# Antibody variants against a Bacteroidales transposase domain protein

The target was a transposase IS200-like domain-containing protein from Bacteroidales.

Target sequence: MEALGNIYHLIFQTRDFGVAIPPLHRDEFFDAIALLFSNRHCPVYAVRGDMHHVHILTEIPLRKNVKKLIEKIKNISCFRAAGILDMERFGGWLKCCLSFIVERDRLPFWVDYIEQQDTIHSKMSWMQEKRQFMNYNLF

Starting antibody Fv, numbered sequentially along each chain: VH: EVQLVESGAEVKKPGSSVKVSCKASGGNFRSLYISWVRQAPGQGLEWMGRIYVRSSSTRYAQKFQGRVTITADESTSTAYMELSSLRSEDTAVYYCARDIQTEYSTYMGYWGQGTTVTVSS VL: QSALTQPASVSGSLGQSVTISCTGTSSDIGAYNFVSWYQQHPGKAPNLMIYDLNRFSGVSNRFSGSKSGNTASLTISGLQAEDEADYYCSSFTTSGYHVFGGGTKLTVL

In silico complex, binder last:
């Protein structure tokens, strides 16, 4: 049976101001986060970011409590960071998560945007990019 | 079906290097962790290191740091372990293993048949 | 790098139960370290039996794992002749690497 849910654009932000997600281990860490969603029947369309944040484009079934899901995934990802990143450098995520429900016909645009994170951040910081998301909800 | 097939036995001289291959089948090679474990005659298992294939991100046991290099070739679905500056105590069976992932950890779920490497002068 | 301590050997009679222990420091076996158990018959590659507290695919329910403090245990009930093998514990550390115990030879009498 196909899951009926909303497509969310979620943004997790690191608590640390330095290099919290180094480029060497970044893809491994982001793939681990995607697995946490997929294991909970939330298909992931894109997962990329920089040293201070990650964009996650995922479909969450209507029956799931989105806030509880996000909290659980954030917590587990911090434990997985120990095996992937340097424990002393990854201080976790900000408590709040930026979120927006994306229309399905806009999905290709957001996949392309998120897949281009390395290019985007060659020209602007996360703080500059974040201004584009001021209308997003907080969880 | 998951299978790992390793290259054949090797006899090496001290000071040389050996490169063992591990061809994986079944599943998505790009998303795999491949570990290397060795076992000297009459001894226990020693974890040497792992690679996450997609990113080529590696981690090596401290004992082998500087002598071991683990790589992967996506086009042939094959992982490699190269051990340099060989000594007689490197005589062992070398296993590759495909790790399975849980939310918190990885475990060595599927194993190759082992490659015997003999280092003799 | 840290080591896990296992008894060198254990023995039990057909049909009985044995328990193999695996002890480490809190950095090797603790709240954040997960333990796995491997069986190895002579001349063969190891096989994963238990990961964390779960049986791997195809493993008999005669095998079970437990953990208390810094000690993990593998219990084999209803011993059969084919259970005679070497058994290794392993932990996945908070530094992201695996360590093995020294191995335990199980003899079935």
């Amino acid at each position: 049976m196909e899951a009926l849910g909303n497509i969310y654009h979620l943004i997790f932000q690191t608590r640390d101001f330095g290099v919290a997600i180094p480029p060497l281990h970044r893809d491994e860490f982001f793939d681990a986060i995607a697995l946490l969603f997929s294991n909970r029947h939330c298909p992931v369309y894109a997962v990329r970011g920089d040293m201070h944040h990650v964009h996650i484009l995922t479909e969450i079934p209507l029956r799931k409590n989105v806030k509880k899901l996000i909290e659980k995934i954030k917590n587990i990802s911090c434990f997985r960071a120990a095996g992937i990143l340097d424990m002393e450098r990854f201080g976790g995520w900000l408590k709040c998560c930026l979120s927006f429900i994306v229309e399905r016909d806009r999905l290709p645009f957001w996949v392309d945007y998120i897949e281009q994170q390395d290019t985007i951040h060659s020209k602007m910081s996360w703080m500059q990019e974040k201004r584009q998301f001021m209308n997003y909800n907080l969880f | 079906e998951v299978q790992l097939v390793e290259s054949g036995a090797e006899v090496k001289k001290p000071g040389s290097s050996v490169k063992v291959s591990c061809k994986a089948s079944g599943g998505n090679f790009r998303s795999l962790y491949i570990s290397w474990v060795r076992q000297a005659p009459g001894q226990g298992l020693e974890w040497m290191g792992r690679i996450y294939v997609r990113s080529s991100s590696t981690r090596y046991a401290q004992k082998f740091q500087g002598r071991v290099t683990i790589t992967a070739d996506e086009s042939t679905s094959t992982a490699y372990m190269e051990l340099s500056s060989l000594r007689s105590e490197d005589t062992a069976v070398y296993y590759c293993a495909r790790d399975i992932q849980t939310e918190y950890s990885t475990y060595m779920g599927y194993w190759g048949q082992g490659t015997t490497v003999t280092v003799s002068s | 790098q840290s080591a896990l301590t296992q008894p060198a050997s254990v023995s039990g009679s057909l049909g009985q139960s044995v328990t193999i222990s695996c002890t480490g420091t809190s950095s090797d076996i603790g709240a954040y370290n997960f333990v796995s158990w491997y069986q190895q018959h002579p001349g063969k590659a190891p096989n994963l039996m238990i990961y964390d507290l779960n049986r791997f695919s195809g493993v008999s329910n005669r095998f079970s794992g437990s953990k208390s403090g810094n000690t993990a245990s593998l219990t084999i009930s209803g011993l059969q002749a084919e259970d005679e093998a070497d058994y290794y514990c392993s932990s996945f550390t908070t530094s992201g690497y695996h360590v093995f115990g020294g191995g335990t030879k199980l003899t079935v009498l």

All structures and binding outcomes described here were computed, not measured.

## 1. Heavy Arg54→Tyr

In CDR-H2, heavy Arg54 formed a salt bridge with target Asp31, despite lying near the like charge of target Arg48. Next to the starting design, the first incumbent, the tyrosine variant was predicted to bind far worse. No reliable complex emerged, suggesting that the salt bridge mattered more than relief from repulsion.

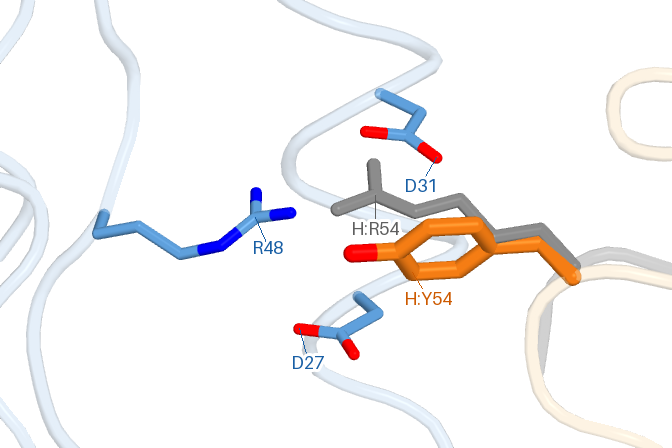
Heavy Arg54→Tyr laid onto the incumbent's pose, with the old side chain gray, the new one orange and target Asp27, Asp31 and Arg48 blue. Dashes in these pictures mark polar contacts in a single prediction; the discussion ignores those that don't recur across predictions.

## 2. Heavy Gln101→Asp and Glu103→Thr

In CDR-H3, heavy Gln101 grazed target Leu35 and Arg80, while heavy Glu103 lay against target Leu36 and Ile76 and paired with target Arg40. The substitutions sharply reduced predicted binding. The variant could not be placed with confidence. Losing the Arg40 salt bridge was a plausible cause, although neither change was tested alone.

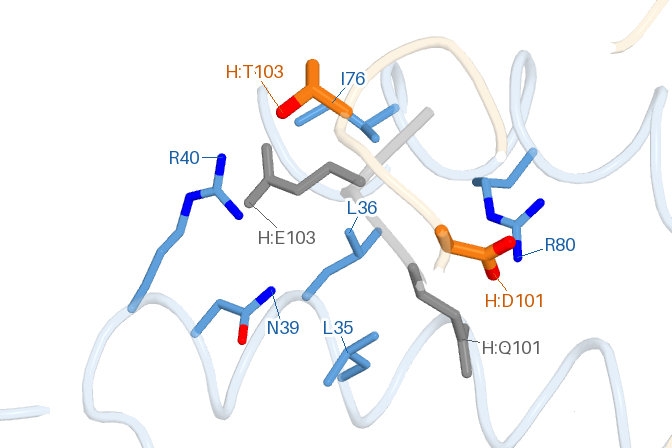
Heavy Gln101→Asp and Glu103→Thr laid onto the incumbent's pose, with target Leu35, Leu36, Arg40, Ile76 and Arg80.

## 3. Heavy Arg54→Tyr and Arg59→Ser

Heavy Arg54, the partner of target Asp31, was replaced together with heavy Arg59, which brushed target Gly83 and Ile84. In the predictions, this variant performed far worse than the incumbent. Its binding mode was unresolved. Because the tyrosine alone had done likewise, the serine's effect remained unknown.

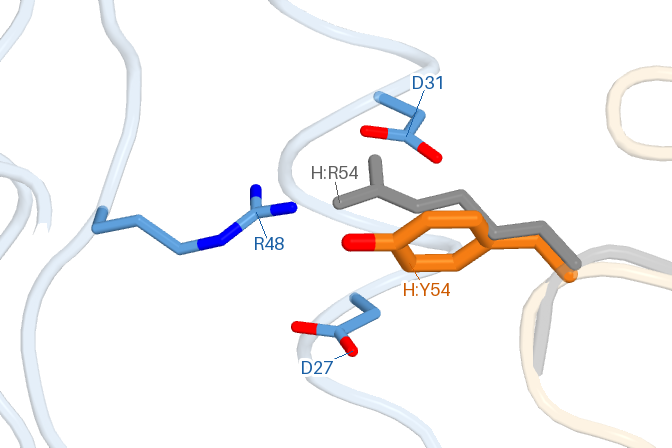
Heavy Arg54→Tyr laid onto the incumbent's pose, near target Asp27, Asp31 and Arg48.

## 4. Heavy Ser31→Arg

Heavy Ser31, in CDR-H1, had no steady contact with the target. The arginine variant was predicted to bind better and became the incumbent. The new side chain rested against target Asp31 in a salt bridge, while heavy Arg54 gained packing and a salt bridge with target Asp27. Closer engagement of this acidic patch probably helped, though the benefit need not have come from the added charge itself.

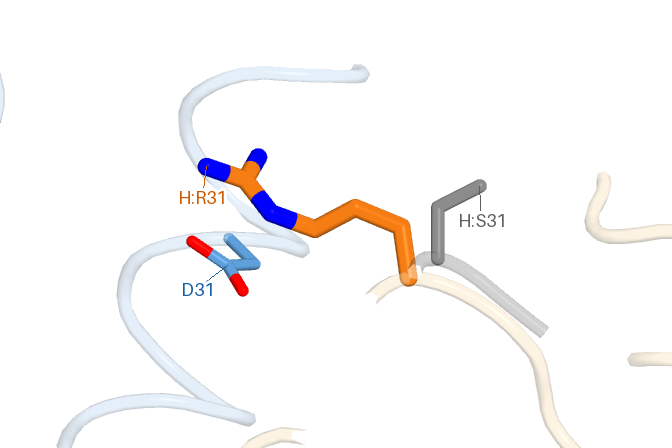
Heavy Ser31→Arg beside target Asp31.

## 5. Heavy Gln101→Asn

In the new incumbent, heavy Gln101 packed against target Leu35. Shortening it by one methylene group greatly weakened predicted binding. The asparagine only skimmed target Arg80, and heavy Arg31 and Tyr52 lost their packing against target Asp31. Hydrogen bonds gained elsewhere, to target His25, Arg80 and the Ile84 backbone, did not compensate. The shorter side chain may have unsettled the fit of the wider interface.

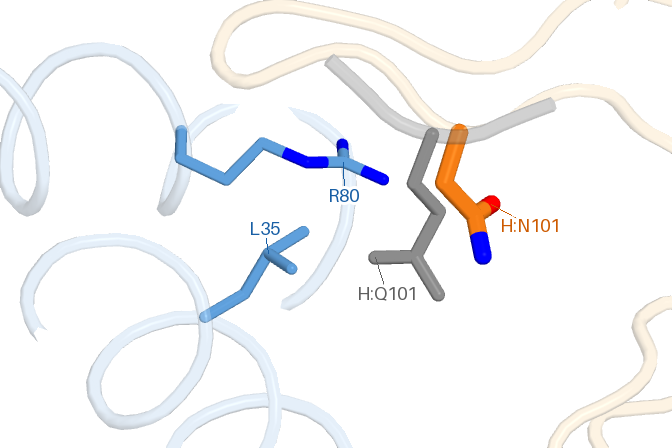
Heavy Gln101→Asn with target Leu35 and Arg80.

## 6. Heavy Ser57→Asn

Heavy Ser57, in CDR-H2, was hydrogen-bonded to target Glu28. The modelled variant performed worse than the incumbent. Asparagine packed against target Leu24 and made hydrogen bonds to its backbone and to target His25, but not to Glu28. A small hydroxyl group bonded to the carboxylate was apparently worth more than these replacements.

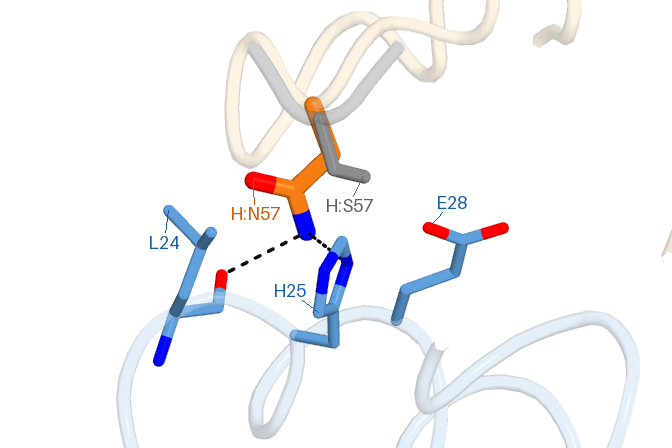
Heavy Ser57→Asn with target Leu24, His25 and Glu28.

## 7. Heavy Tyr52→Lys

Heavy Tyr52, in CDR-H2, lay across target Glu28 and Asp31 and was hydrogen-bonded to the latter. Compared with the incumbent, the lysine variant was expected to bind far worse. It yielded no dependable pose. Although lysine complements acidic residues in charge, its flexible chain probably could not replace the ring's broad packing surface and well-placed hydroxyl.

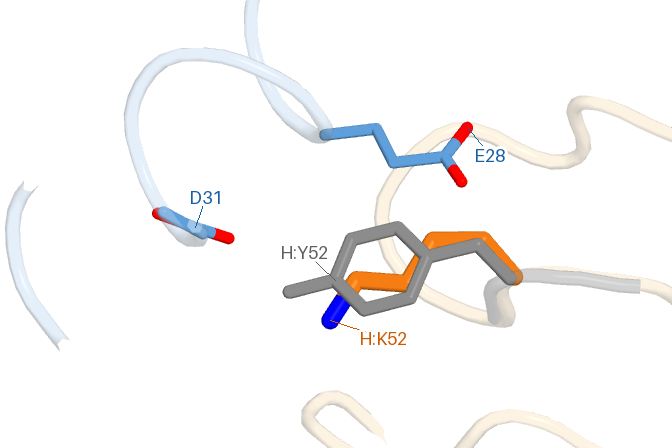
Heavy Tyr52→Lys laid onto the incumbent's pose, with target Glu28 and Asp31.

## 8. Heavy Arg54→His and light Asn33→Tyr

Heavy Arg54 now formed salt bridges with target Asp27 and Asp31, whereas light Asn33, in CDR-L1, made no lasting contact. Together the substitutions severely reduced computed binding. The arrangement of the complex was uncertain. Histidine, shorter and mostly neutral, was unlikely to preserve those bridges, but the light-chain change could also have contributed.

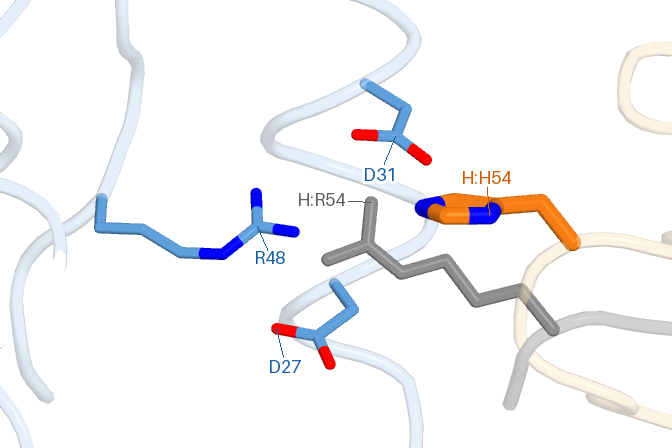
Heavy Arg54→His with target Asp27, Asp31 and Arg48.

## 9. Heavy Leu32→Ser

Heavy Leu32, in CDR-H1, did not consistently touch the target. The serine variant outperformed the incumbent in predicted binding and replaced it, retaining heavy Arg31. Serine made no steady contact either. Elsewhere, heavy Ser57 gained packing against target Leu24, and heavy Gln101 lost its packing against target Leu35. An indirect effect on loop shape was possible, but the contacts did not explain the gain.

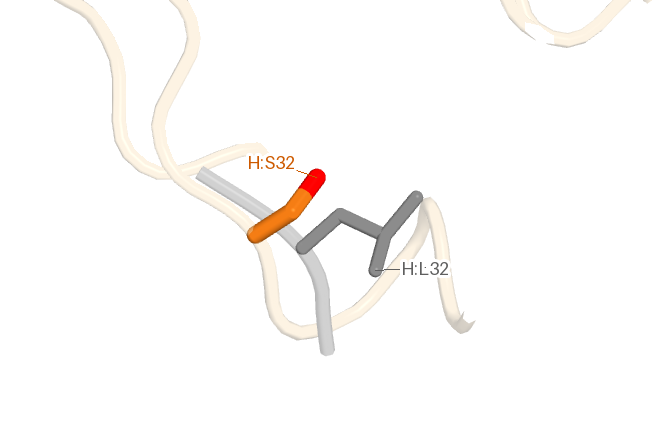
Heavy Leu32→Ser, with no target residue near enough to be drawn.

## 10. Light Ser95→Leu

Light Ser95, in CDR-L3, made only glancing contact with target Ala82. The leucine variant was predicted to bind about as well as the incumbent, which was kept. Leucine also scarcely reached Ala82, so its extra hydrophobic surface presumably found little to bury itself against.

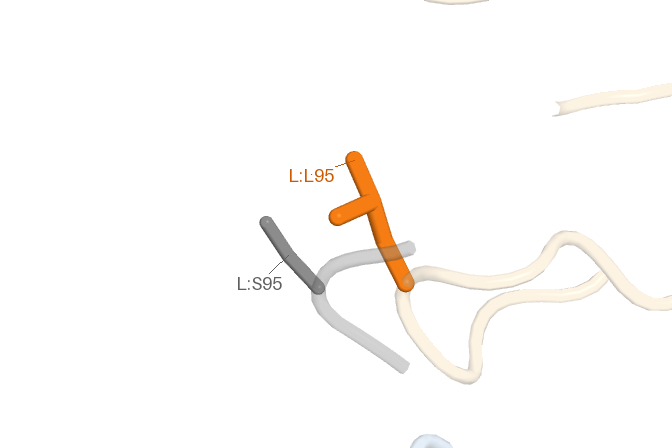
Light Ser95→Leu, with no target residue near enough to be drawn.

## 11. Heavy Arg31→Asn

Heavy Arg31 held a salt bridge to target Asp31. Substituting asparagine left predicted binding essentially unchanged, and the incumbent kept its arginine. The asparagine merely brushed Asp31. The bridge therefore seemed dispensable in this background, perhaps because heavy Tyr52 and Arg54 already engaged the same carboxylate.

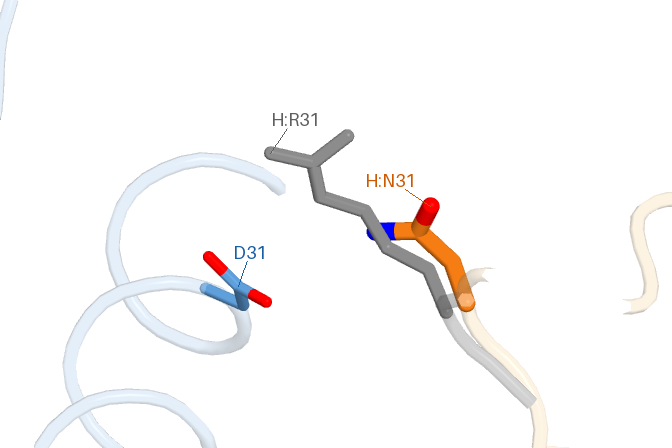
Heavy Arg31→Asn beside target Asp31.

## 12. Heavy Tyr33→Arg

Heavy Tyr33, in CDR-H1, packed against target Glu28 and made hydrogen bonds to both it and target Arg80. The arginine variant fared far worse than the incumbent in the predictions. No trustworthy complex was obtained. A neutral tyrosine can sit between opposite charges, whereas arginine may have been repelled by target Arg80 while also forfeiting the ring's packing.

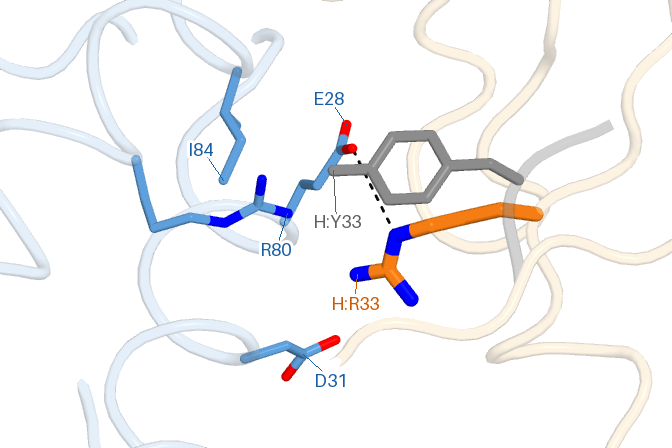
Heavy Tyr33→Arg with target Glu28, Asp31, Arg80 and Ile84.

## 13. Heavy Arg50→Thr and Glu103→Ile

Heavy Arg50, in CDR-H2, was hydrogen-bonded to the backbone of target Gly83, close to the like-charged target Arg80. Heavy Glu103 met target Leu36 by packing, Asn39 by a hydrogen bond and Arg40 by a salt bridge. Next to the incumbent, the variant was predicted to bind far worse. Its pose could not be established. Lost polar contacts at either site could have been responsible.

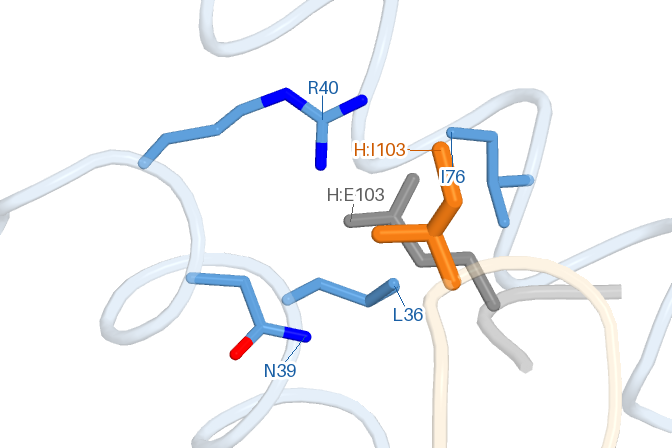
Heavy Glu103→Ile with target Leu36, Asn39, Arg40 and Ile76.

## 14. Heavy Arg54→Asn and Tyr104→Leu

Heavy Arg54 packed and paired with target Asp27 and Asp31, while heavy Tyr104, in CDR-H3, rested on target Ile76 and Phe79. The substitutions greatly reduced modelled binding. Asparagine offered only a hydrogen bond to Asp31, and leucine reached only Phe79. Heavy Tyr33 also lost its bond to target Arg80, and heavy Ser57 its packing against target Leu24. Weaker charge pairing and reduced hydrophobic cover may both have counted.

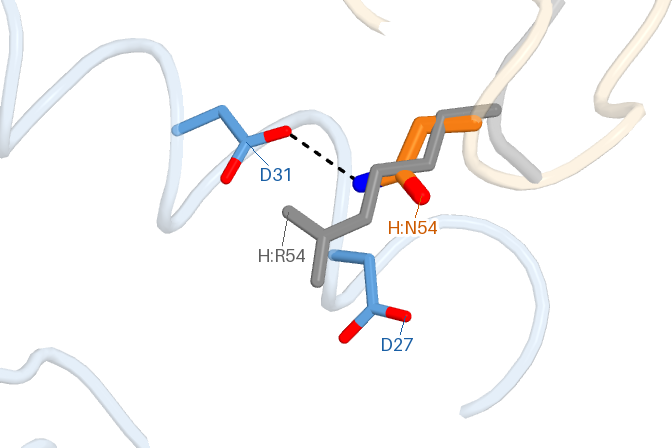
Heavy Arg54→Asn with target Asp27 and Asp31.

## 15. Heavy Gln101→Tyr

Heavy Gln101 now only grazed target Leu35 and Arg80. The tyrosine variant was computed to perform far worse than the incumbent. Its ring packed against target Ala32, Leu35 and Arg80, with a hydrogen bond to the last. However, hydrogen bonds from heavy Tyr33 to target Arg80 and from heavy Glu103 to target Asn39 disappeared, as did heavy Ser57's packing against target Leu24. The bulky ring seemingly gained its contacts at its neighbours' expense.

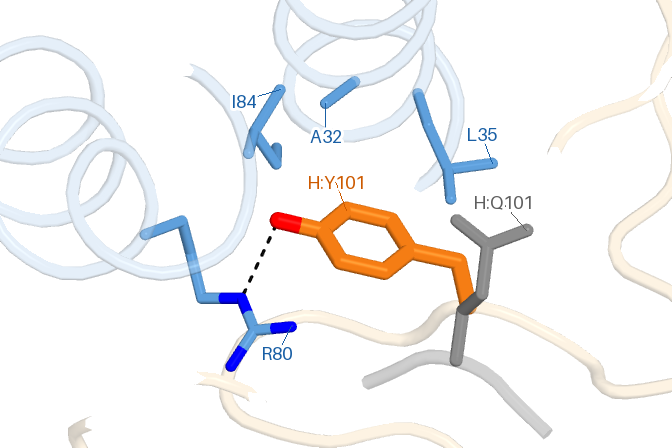
Heavy Gln101→Tyr with target Ala32, Leu35, Arg80 and Ile84.

## 16. Light Tyr32→Gly and Phe92→Leu

Light Tyr32, in CDR-L1, lay against target Phe79, and light Phe92, in CDR-L3, against target Gly83. The variant was predicted to bind better than the incumbent, and both substitutions were carried forward. Glycine gave up the Phe79 contact, while leucine remained against Gly83.

Heavy Arg50 gained a salt bridge with target Glu28, heavy Ser55 packed against target Asp27, and heavy Arg59 hydrogen-bonded to target His25. In exchange, heavy Tyr33 lost its bond to target Arg80 and heavy Arg54 its packing against target Asp31. Less light-chain bulk may have let the heavy chain settle more favourably, though neither substitution could be credited alone.

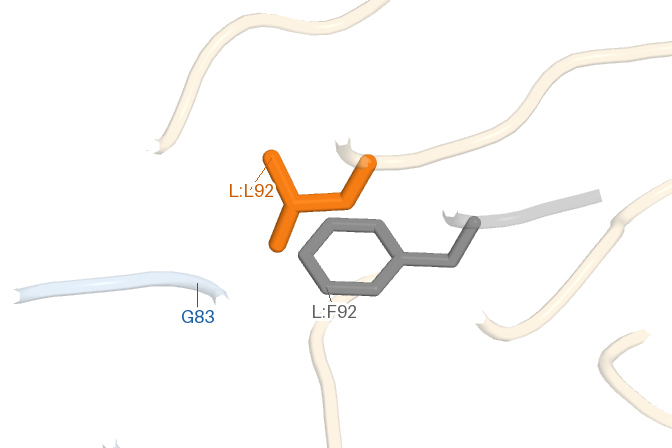
Light Phe92→Leu beside target Gly83.

## 17. Heavy Tyr52→Arg

Heavy Tyr52 still covered target Glu28 and Asp31, with a hydrogen bond to Asp31. Arginine sharply lowered predicted binding. It packed and formed salt bridges with target Asp27 and Asp31, and heavy Ser55 and Ser57 gained hydrogen bonds to Asp27. Yet heavy Arg31 lost its salt bridge, heavy Tyr33 switched its hydrogen bond from target Glu28 to Asp31, and heavy Arg50 released target Gly83. As with lysine, positive charge appeared to be no substitute for the ring.

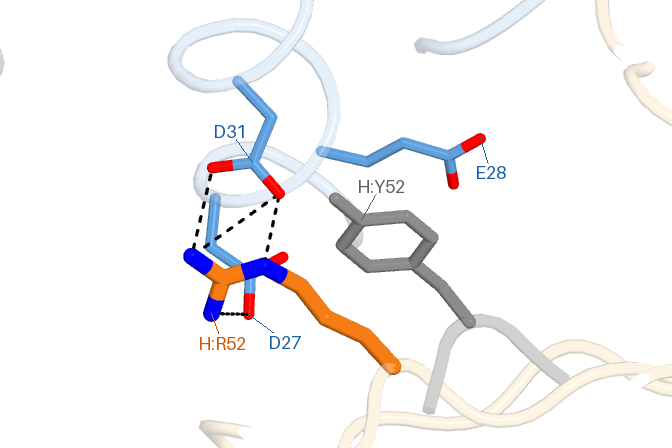
Heavy Tyr52→Arg with target Asp27, Glu28 and Asp31.

## The best design and the target's preferences

Variant 16 ranked highest, with predicted binding far better than that of the starting design. It combined heavy Ser31→Arg and Leu32→Ser with light Tyr32→Gly and Phe92→Leu.

Final sequence: VH: EVQLVESGAEVKKPGSSVKVSCKASGGNFRRSYISWVRQAPGQGLEWMGRIYVRSSSTRYAQKFQGRVTITADESTSTAYMELSSLRSEDTAVYYCARDIQTEYSTYMGYWGQGTTVTVSS VL: QSALTQPASVSGSLGQSVTISCTGTSSDIGAGNFVSWYQQHPGKAPNLMIYDLNRFSGVSNRFSGSKSGNTASLTISGLQAEDEADYYCSSLTTSGYHVFGGGTKLTVL

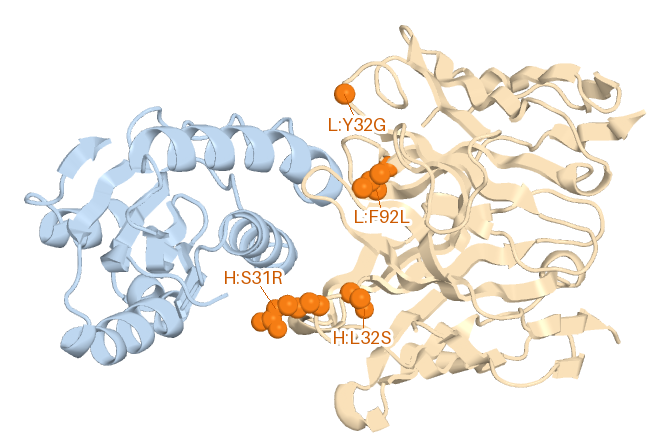
The final complex, with the target pale blue, the binder pale orange and side chains that differ from the start as orange spheres.

The predictions favoured an interface carried by the heavy chain. The target's acidic helix face of Asp27, Glu28 and Asp31 was best met by tyrosines at heavy 33 and 52, arginine at heavy 54 and a small hydroxyl at heavy 57. Heavy Arg50 and Arg59 added bonds to the target backbone at Gly83 and Ile84. In CDR-H3, acidic heavy Glu103 matched target Arg40 and aromatic heavy Tyr104 covered target Ile76 and Phe79, although these four binder residues were only ever changed alongside others.

The predictions also favoured serine at heavy 32 and smaller side chains at light 32 and 92, taken together, while heavy 31 tolerated asparagine and light 95 leucine. They weighed against exchanging heavy Tyr33 or Tyr52 for a cation, removing the charge at heavy 54, and shortening or enlarging heavy Gln101. New contacts were a poor bargain when they displaced those already holding the interface together.